Biochemist: The target is a YtkA-like domain-containing protein from Betaproteobacteria: MRLRSALAGLLIAAPALACDPGLPGGDAARIEGQRYVLAWRPRPAPIRLGEFFALEIAVCARDGASVPTMLRVDAQMPEHRHGMNYRPSVARAGEGRFVASGLLFHMPGRWELAFDLRAAEHGETLRASVTIP

The starting minibinder is: DEEEEDEDEEYTDEEIEAMAKVIIKQLRKLEEGGPGAFTDKELEVLKAYIKKFIRMLRKKARKQ

Predicted structure:
């Protein structure tokens, strides 16, 4: 009897975790939004002051949302109200997969990444903090 | 000089110095490694960063 198909469905409905954006390897951070769940990881890791890095990004859509077709990435220091002074490139690397390149944090302190996801006529901005020593 | 530029981006001396240090580090990498030290995107970003830095210096010089 396939127990997993009949009775597990009721209890599993409680976890609204059907949307799990995996990144291979290990060291991915996760952001849960209303429409999307996003995982991201810097390359190289960790992010070093004054050195270029890229972000590997995976996104999945929750029920009722379309897979995003576009992503913009920006960063700023909230306490200084200044950003990266340039715009990174974002390339699509598969459905729900993106690579942002050409990032560089020039000051130590707290940076806030902003992931602006767009699909059809809707979108969502997800945010993460990174502290550079 | 009382003709202020757009105030969207006011930078401290600390931030200007930090940008200078990054620019110097990246220019040293370029000189040591030649044309292949950077990807095309990284070079584009470095150029934009330098342009922004020069604009900030000009803005600061006008206020002094």
């Amino acid at each position: 009897m396939r127990l997993r198909s009949a009775l597990a469905g009721l209890l599993i409905a409680a976890p609204a975790l059907a949307c799990d954006p995996g990144l291979p390897g290990g060291d991915a951070a996760r952001i849960e939004g209303q429409r999307y769940v996003l995982a991201w990881r810097p390359r190289p890791a960790p992010i070093r002051l004054g050195e270029f890095f890229a972000l590997e990004i995976a996104v999945c859509a929750r029920d009722g949302a379309s897979v995003p077709t576009m992503l913009r990435v920006d960063a700023q220091m909230p306490e200084h109200r200044h950003g990266m002074n340039y715009r990174p490139s974002v390339a699509r690397a598969g459905e729900g997969r993106f690579v942002a390149s050409g990032l560089l944090f020039h000051m130590p302190g707290r940076w806030e990444l902003a992931f602006d996801l767009r699909a059809a006529e809707h979108g969502e901005t997800l945010r993460a903090s990174v502290t550079i020593p | 000089d009382e003709e202020e530029e757009d105030e969207d981006e006011e930078y401290t001396d600390e931030e200007i110095e930090a940008m200078a240090k990054v620019i110097i580090k990246q220019l040293r990498k370029l000189e040591e490694g030649g044309p292949g030290a950077f990807t095309d995107k990284e070079l584009e970003v470095l150029k934009a960063y330098i342009k922004k830095f020069i604009r900030m210096l000009r803005k600061k010089a006008r206020k002094q």

Structural biologist: Every structure and binding change here is a computer prediction, not a measurement.

Biochemist: Round one is Lys29Arg, at a position in the binder's first helix with no steady target contact. What's the likely effect?

Structural biologist: Likely no real change, so the starting design remains the parent. Arginine only grazes the target's Phe52.

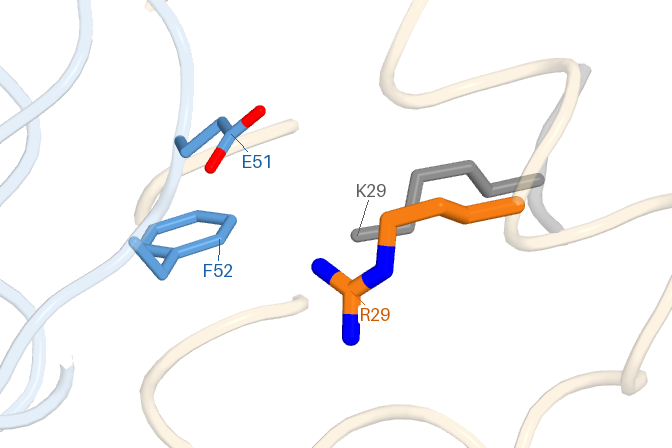
Lys29Arg near target Glu51 and Phe52, with the old side chain gray, the new one orange and target residues blue. Dashes in these pictures mark polar contacts in a single prediction; the text counts only contacts that most of the models share.

Biochemist: Next come Thr12Ser, Ala18Asn, Lys41Tyr and Tyr49Gln. Thr12 makes no steady contact, and Ala18 brushes target His106 and Met107. In the second helix, Lys41 hydrogen-bonds to the target's Arg87 backbone and rests on Pro88 and Ser89, while Tyr49 lies against target Asn85, Tyr86 and His106, bonding to that histidine. How does this variant stack up?

Structural biologist: Behind the parent, as predicted. Asn18 meets Met107 and Tyr41 adds target Ser101 and Gly102, but Gln49 makes only glancing contacts. Losing the ring's packing may matter, though no substitution is isolated.

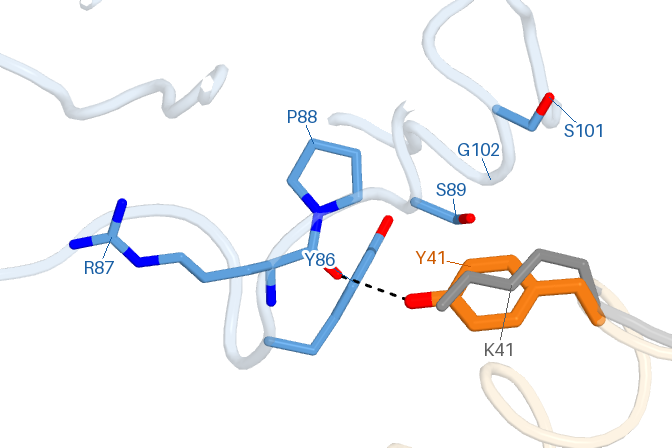
Lys41Tyr beside target Arg87, Pro88, Ser89 and Ser101.

Biochemist: Would Lys41Glu alone, reversing the charge beside that Arg87 backbone, outcompete the parent?

Structural biologist: No, it is expected to lose. Glutamate bonds to target Ser89 and Ser101 instead, probably because a carboxylate cannot donate a hydrogen bond to a backbone carbonyl.

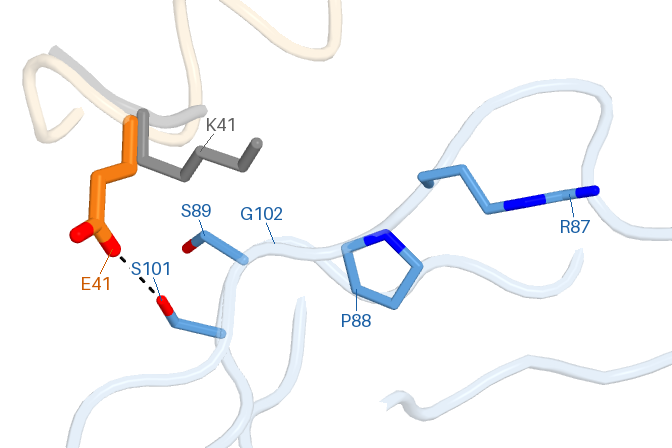
Lys41Glu beside target Arg87, Ser89 and Ser101.

Biochemist: Take Gln26Tyr, Val45Phe and Leu46Val. All three original residues touch target Phe52, Leu46 only lightly. Gln26 also bonds to the target's Gly50 backbone, and Val45 meets its Tyr86 and Gly102. Is association less stable?

Structural biologist: Yes, far less in the prediction, with no reliable pose. Two new rings may crowd the Phe52 patch.

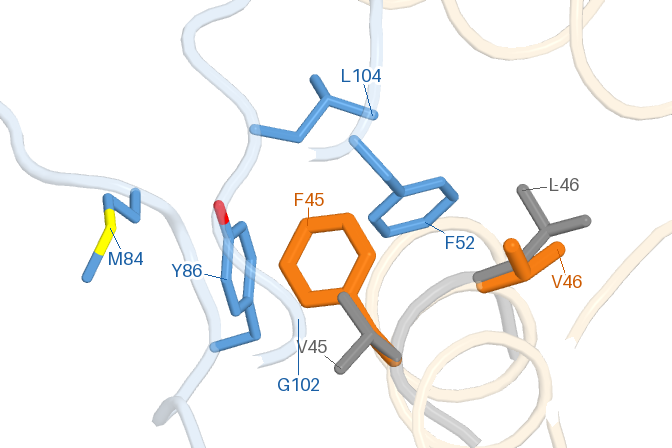
Val45Phe and Leu46Val, laid onto the parent's pose, near target Phe52, Tyr86 and Gly102.

Biochemist: What should Glu14Asp do, at a first-helix position without steady contact?

Structural biologist: Likely little to binding. Aspartate keeps the charge and stays off the target too.

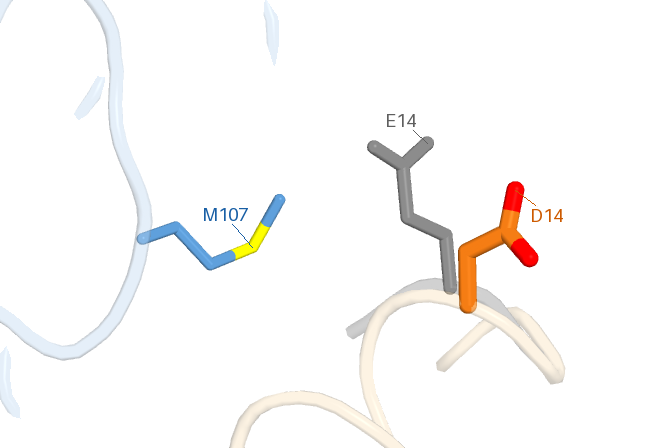
Glu14Asp near target Met107.

Biochemist: Now Glu14Gln, Ala18Leu, Val22His and Val45Trp. Besides the positions we've seen, this changes Val22, which nestles against target Gly50, Leu104 and His106. How does it compare?

Structural biologist: It is predicted to fall far behind, without a trustworthy pose. Three small interface residues grow at once, so crowding is plausible.

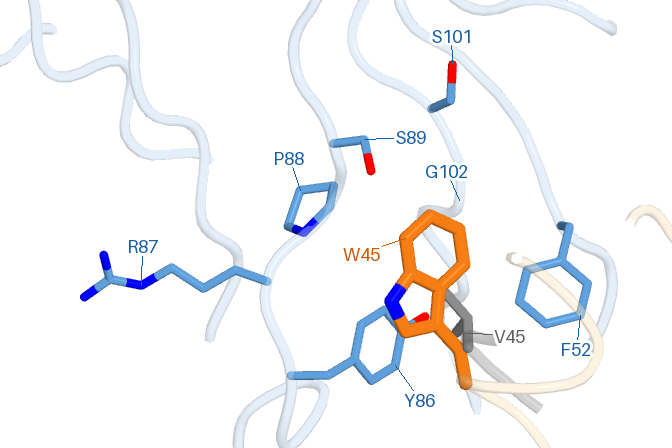
Val45Trp beside target Phe52, Tyr86 and Gly102.

Biochemist: Would Ala18Ser, where alanine skims target His106 and Met107, outcompete the parent?

Structural biologist: Yes, it is predicted to, and it becomes the parent. Serine hydrogen-bonds to the His106 backbone, apparently adding a polar anchor with little bulk.

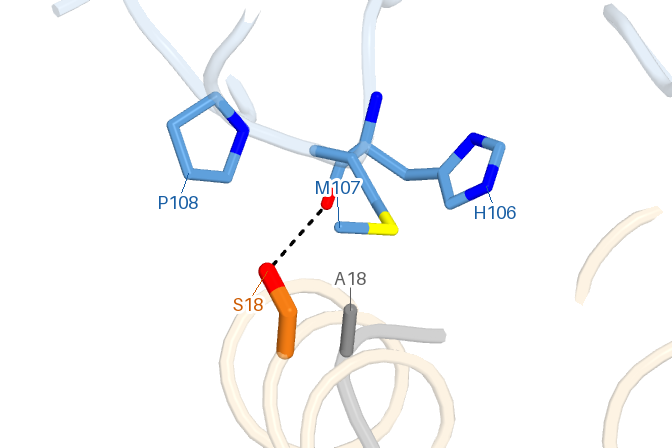
Ala18Ser beside target His106 and Met107.

Biochemist: Phe38, in the loop between the binder's helices, leans on target Phe52. Does Phe38Leu destabilize the association?

Structural biologist: No, the modelled association becomes more stable, and we keep the substitution. Leucine leans on the same ring. It may fit more comfortably, but the contacts don't explain the gain.

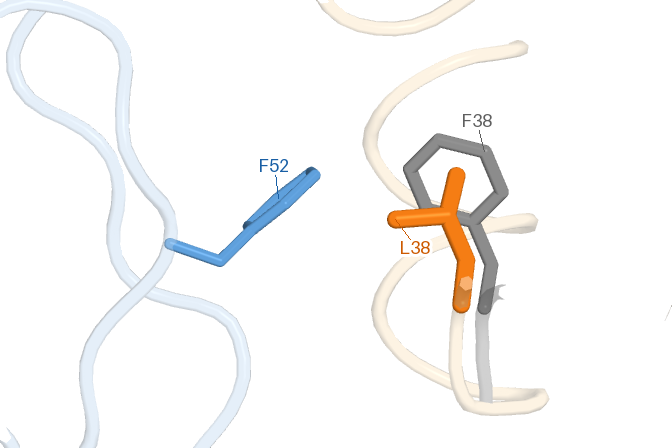
Phe38Leu beside target Phe52.

Biochemist: The next round combines Glu31Lys, Tyr49Gln, Lys52Arg and Phe53Tyr. Glu31 and Phe53 lack steady contacts, and Lys52 rests on target Asn85. Tyr49 now packs against target Asn85, Tyr86, Leu104 and His106, bonding to the last two. What's the likely effect?

Structural biologist: Likely a gain in binding, and all four carry forward. Gln49 bonds to Asn85 and packs against Tyr86, Arg52 bonds to target His82 and the Gly83 backbone, and the binder's Glu3 settles on Asn85. This polar network may outweigh the lost ring, though credit is shared. Tyr49Gln also appeared in a losing variant, so context seems to matter.

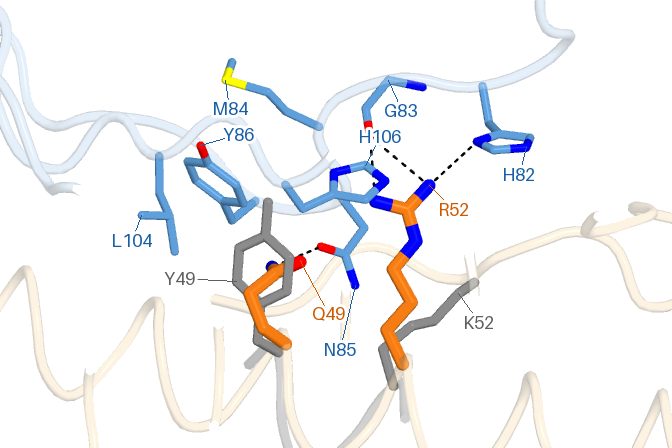
Tyr49Gln and Lys52Arg beside target His82, Gly83, Asn85 and Tyr86.

Biochemist: Val45 sits against target Phe52 and Tyr86. How does Val45Leu stack up?

Structural biologist: Far behind, by prediction. Leucine keeps both contacts and reaches target Gly102, but the binder loses its Lys41 bond to Arg87, its Glu15 bond to His106 and its Glu3 contact. Glu15 gains a bond to target His80. Extra bulk probably shifts the binder, consistent with the phenylalanine and tryptophan variants.

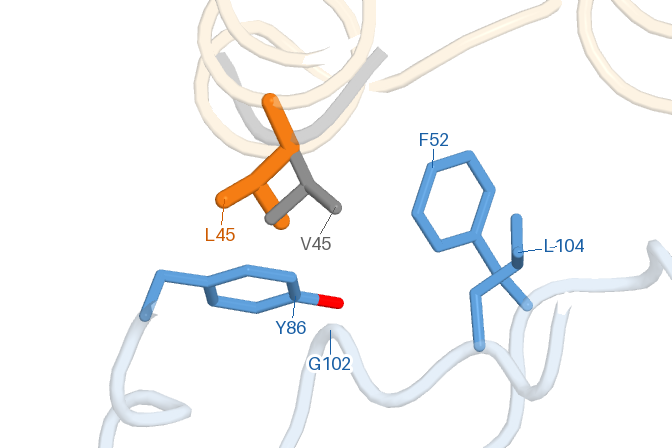
Val45Leu beside target Phe52, Tyr86 and Gly102.

Biochemist: Consider Glu10Asp, Tyr11Arg and Glu15Ala. The binder's Glu10 backbone bonds to target His82, and Tyr11 packs against it. Glu15 bonds to both His82 and His106 and touches Met107. Would this variant win out?

Structural biologist: No, it would plausibly lose. Asp10 only brushes His82, Arg11 has no steady contact, and Ala15 keeps just Met107. Releasing both histidines is the likely cost.

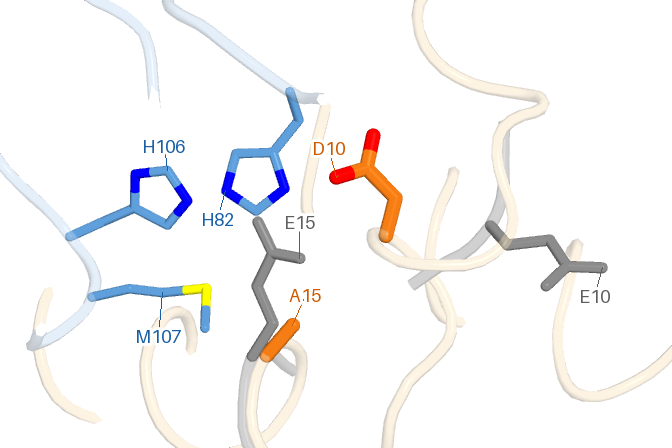
Glu15Ala and Glu10Asp near target His82, His106 and Met107.

Biochemist: Does Ile24Ala, at a first-helix position without steady contact, weaken the association?

Structural biologist: No, predicted stability is about the same, and the parent stays. Alanine makes no contact either.

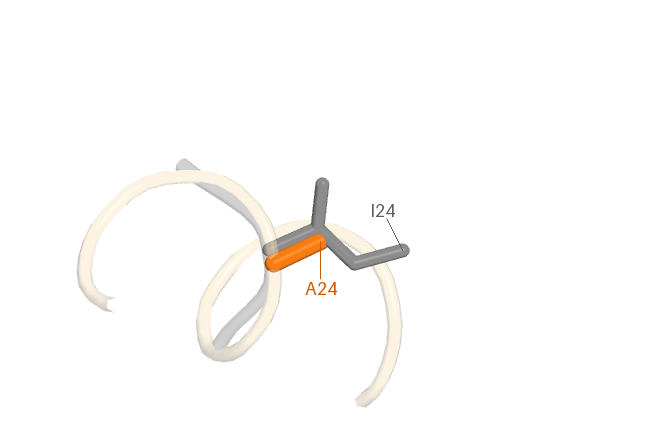
Ile24Ala, with no target residue close enough to draw.

Biochemist: Then Glu3Tyr, Val22Pro and Arg52Lys. Glu3 touches target Asn85, Val22 sits on target Gly50, Leu104 and His106, and Arg52 bonds to target His82 and Gly83. What do you expect?

Structural biologist: Likely a loss in binding. Tyr3 leaves the target, Pro22 loses Leu104, and Lys52 only packs against Asn85. The binder's Glu15 and Ser18 also lose their His106 bonds, perhaps because proline distorts their helix.

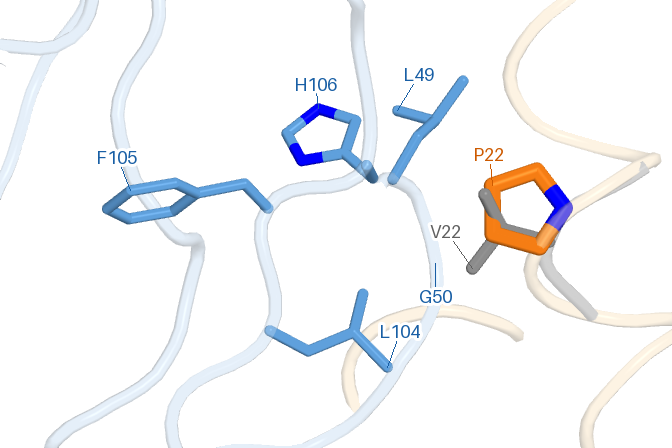
Val22Pro beside target Gly50, Leu104 and His106.

Biochemist: How about Gly33Lys, Asp40Glu and Ala48Ser? Only Ala48 touches the target, lightly, at Asn85. Where does this variant stand?

Structural biologist: Ahead in predicted binding, so it becomes the parent. Ser48 just grazes target Tyr86, and the others remain out of contact. Lysine and glutamate may favor the helices, but the contacts offer no explanation.

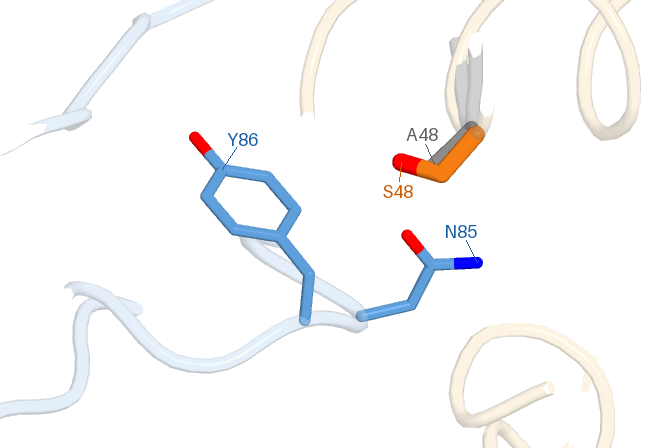
Ala48Ser near target Asn85 and Tyr86.

Biochemist: Next are Ser18His, Lys29Phe, Glu42Arg and Arg52Thr. Ser18 and Arg52 bond to the target backbone at His106 and Gly83, Lys29 brushes target Glu51, and Glu42 lies against target Phe52. Would this outcompete the parent?

Structural biologist: No, it is expected to lose badly, and no dependable pose emerges. Replacing both backbone anchors could contribute, though any of the four may be responsible.

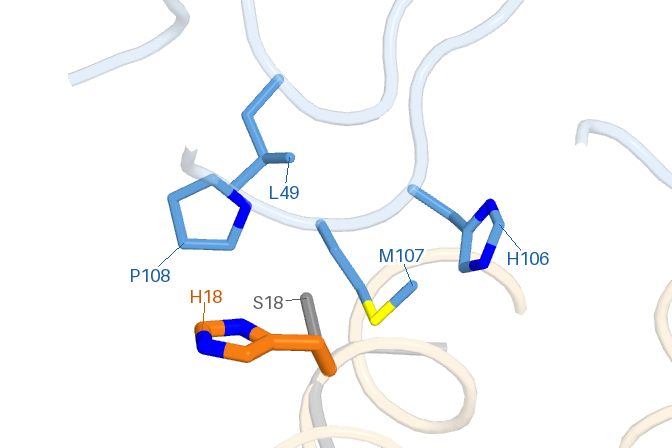
Ser18His near target His106, Met107 and Pro108.

Biochemist: Now Lys29Arg with three reversions, Leu38Phe, Arg52Lys and Tyr53Phe. Lys29 and Arg52 sit as before, Leu38 touches target Phe52, and Tyr53 has no steady contact. Is association less stable?

Structural biologist: Yes, much less in the prediction. Arg29 grazes the target's Phe52 and Phe38 packs against it, while Lys52 lacks the Gly83 bond and Glu15 loses His106. Lys29Arg alone was neutral earlier, so undoing previous gains is the likelier cause.

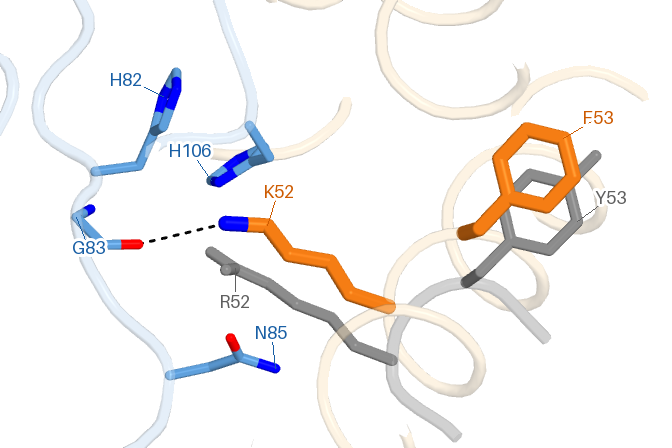
Arg52Lys and Tyr53Phe near target His82, Gly83, Asn85 and His106.

Biochemist: Which design is best overall?

Structural biologist: The current parent, predicted to bind far better than the start. It carries Ala18Ser, Glu31Lys, Gly33Lys, Phe38Leu, Asp40Glu, Ala48Ser, Tyr49Gln, Lys52Arg and Phe53Tyr: DEEEEDEDEEYTDEEIESMAKVIIKQLRKLKEKGPGALTEKELEVLKSQIKRYIRMLRKKARKQ

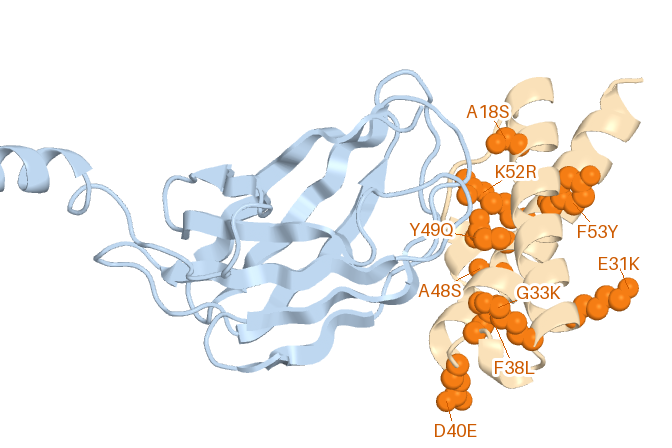
The final complex, with the target pale blue, the binder pale orange and side chains that differ from the start as orange spheres.

Biochemist: So what does this target want from a binder?

Structural biologist: The predictions favor compact hydrophobic residues surrounded by hydrogen bonds, many to the target's backbone. The binder's Val22 fits against target Gly50, Leu104 and His106, Val45 against Phe52 and Tyr86, and Leu38 against Phe52. Around them, the favored design bonds Ser18 to target His106, Gln26 to Gly50, Lys41 to Arg87, Gln49 to Asn85 and Arg52 to Gly83. Its Glu10, Tyr11 and Glu15 hold the target's His82, and Lys25 forms a salt bridge with target Glu51, although that pair is never varied.

The clearest things to avoid are extra bulk at binder position 45 and a negative charge at 41. Combined substitutions also argue, less directly, against proline or histidine at 22, larger residues at 18, and giving up Glu15 or Arg52.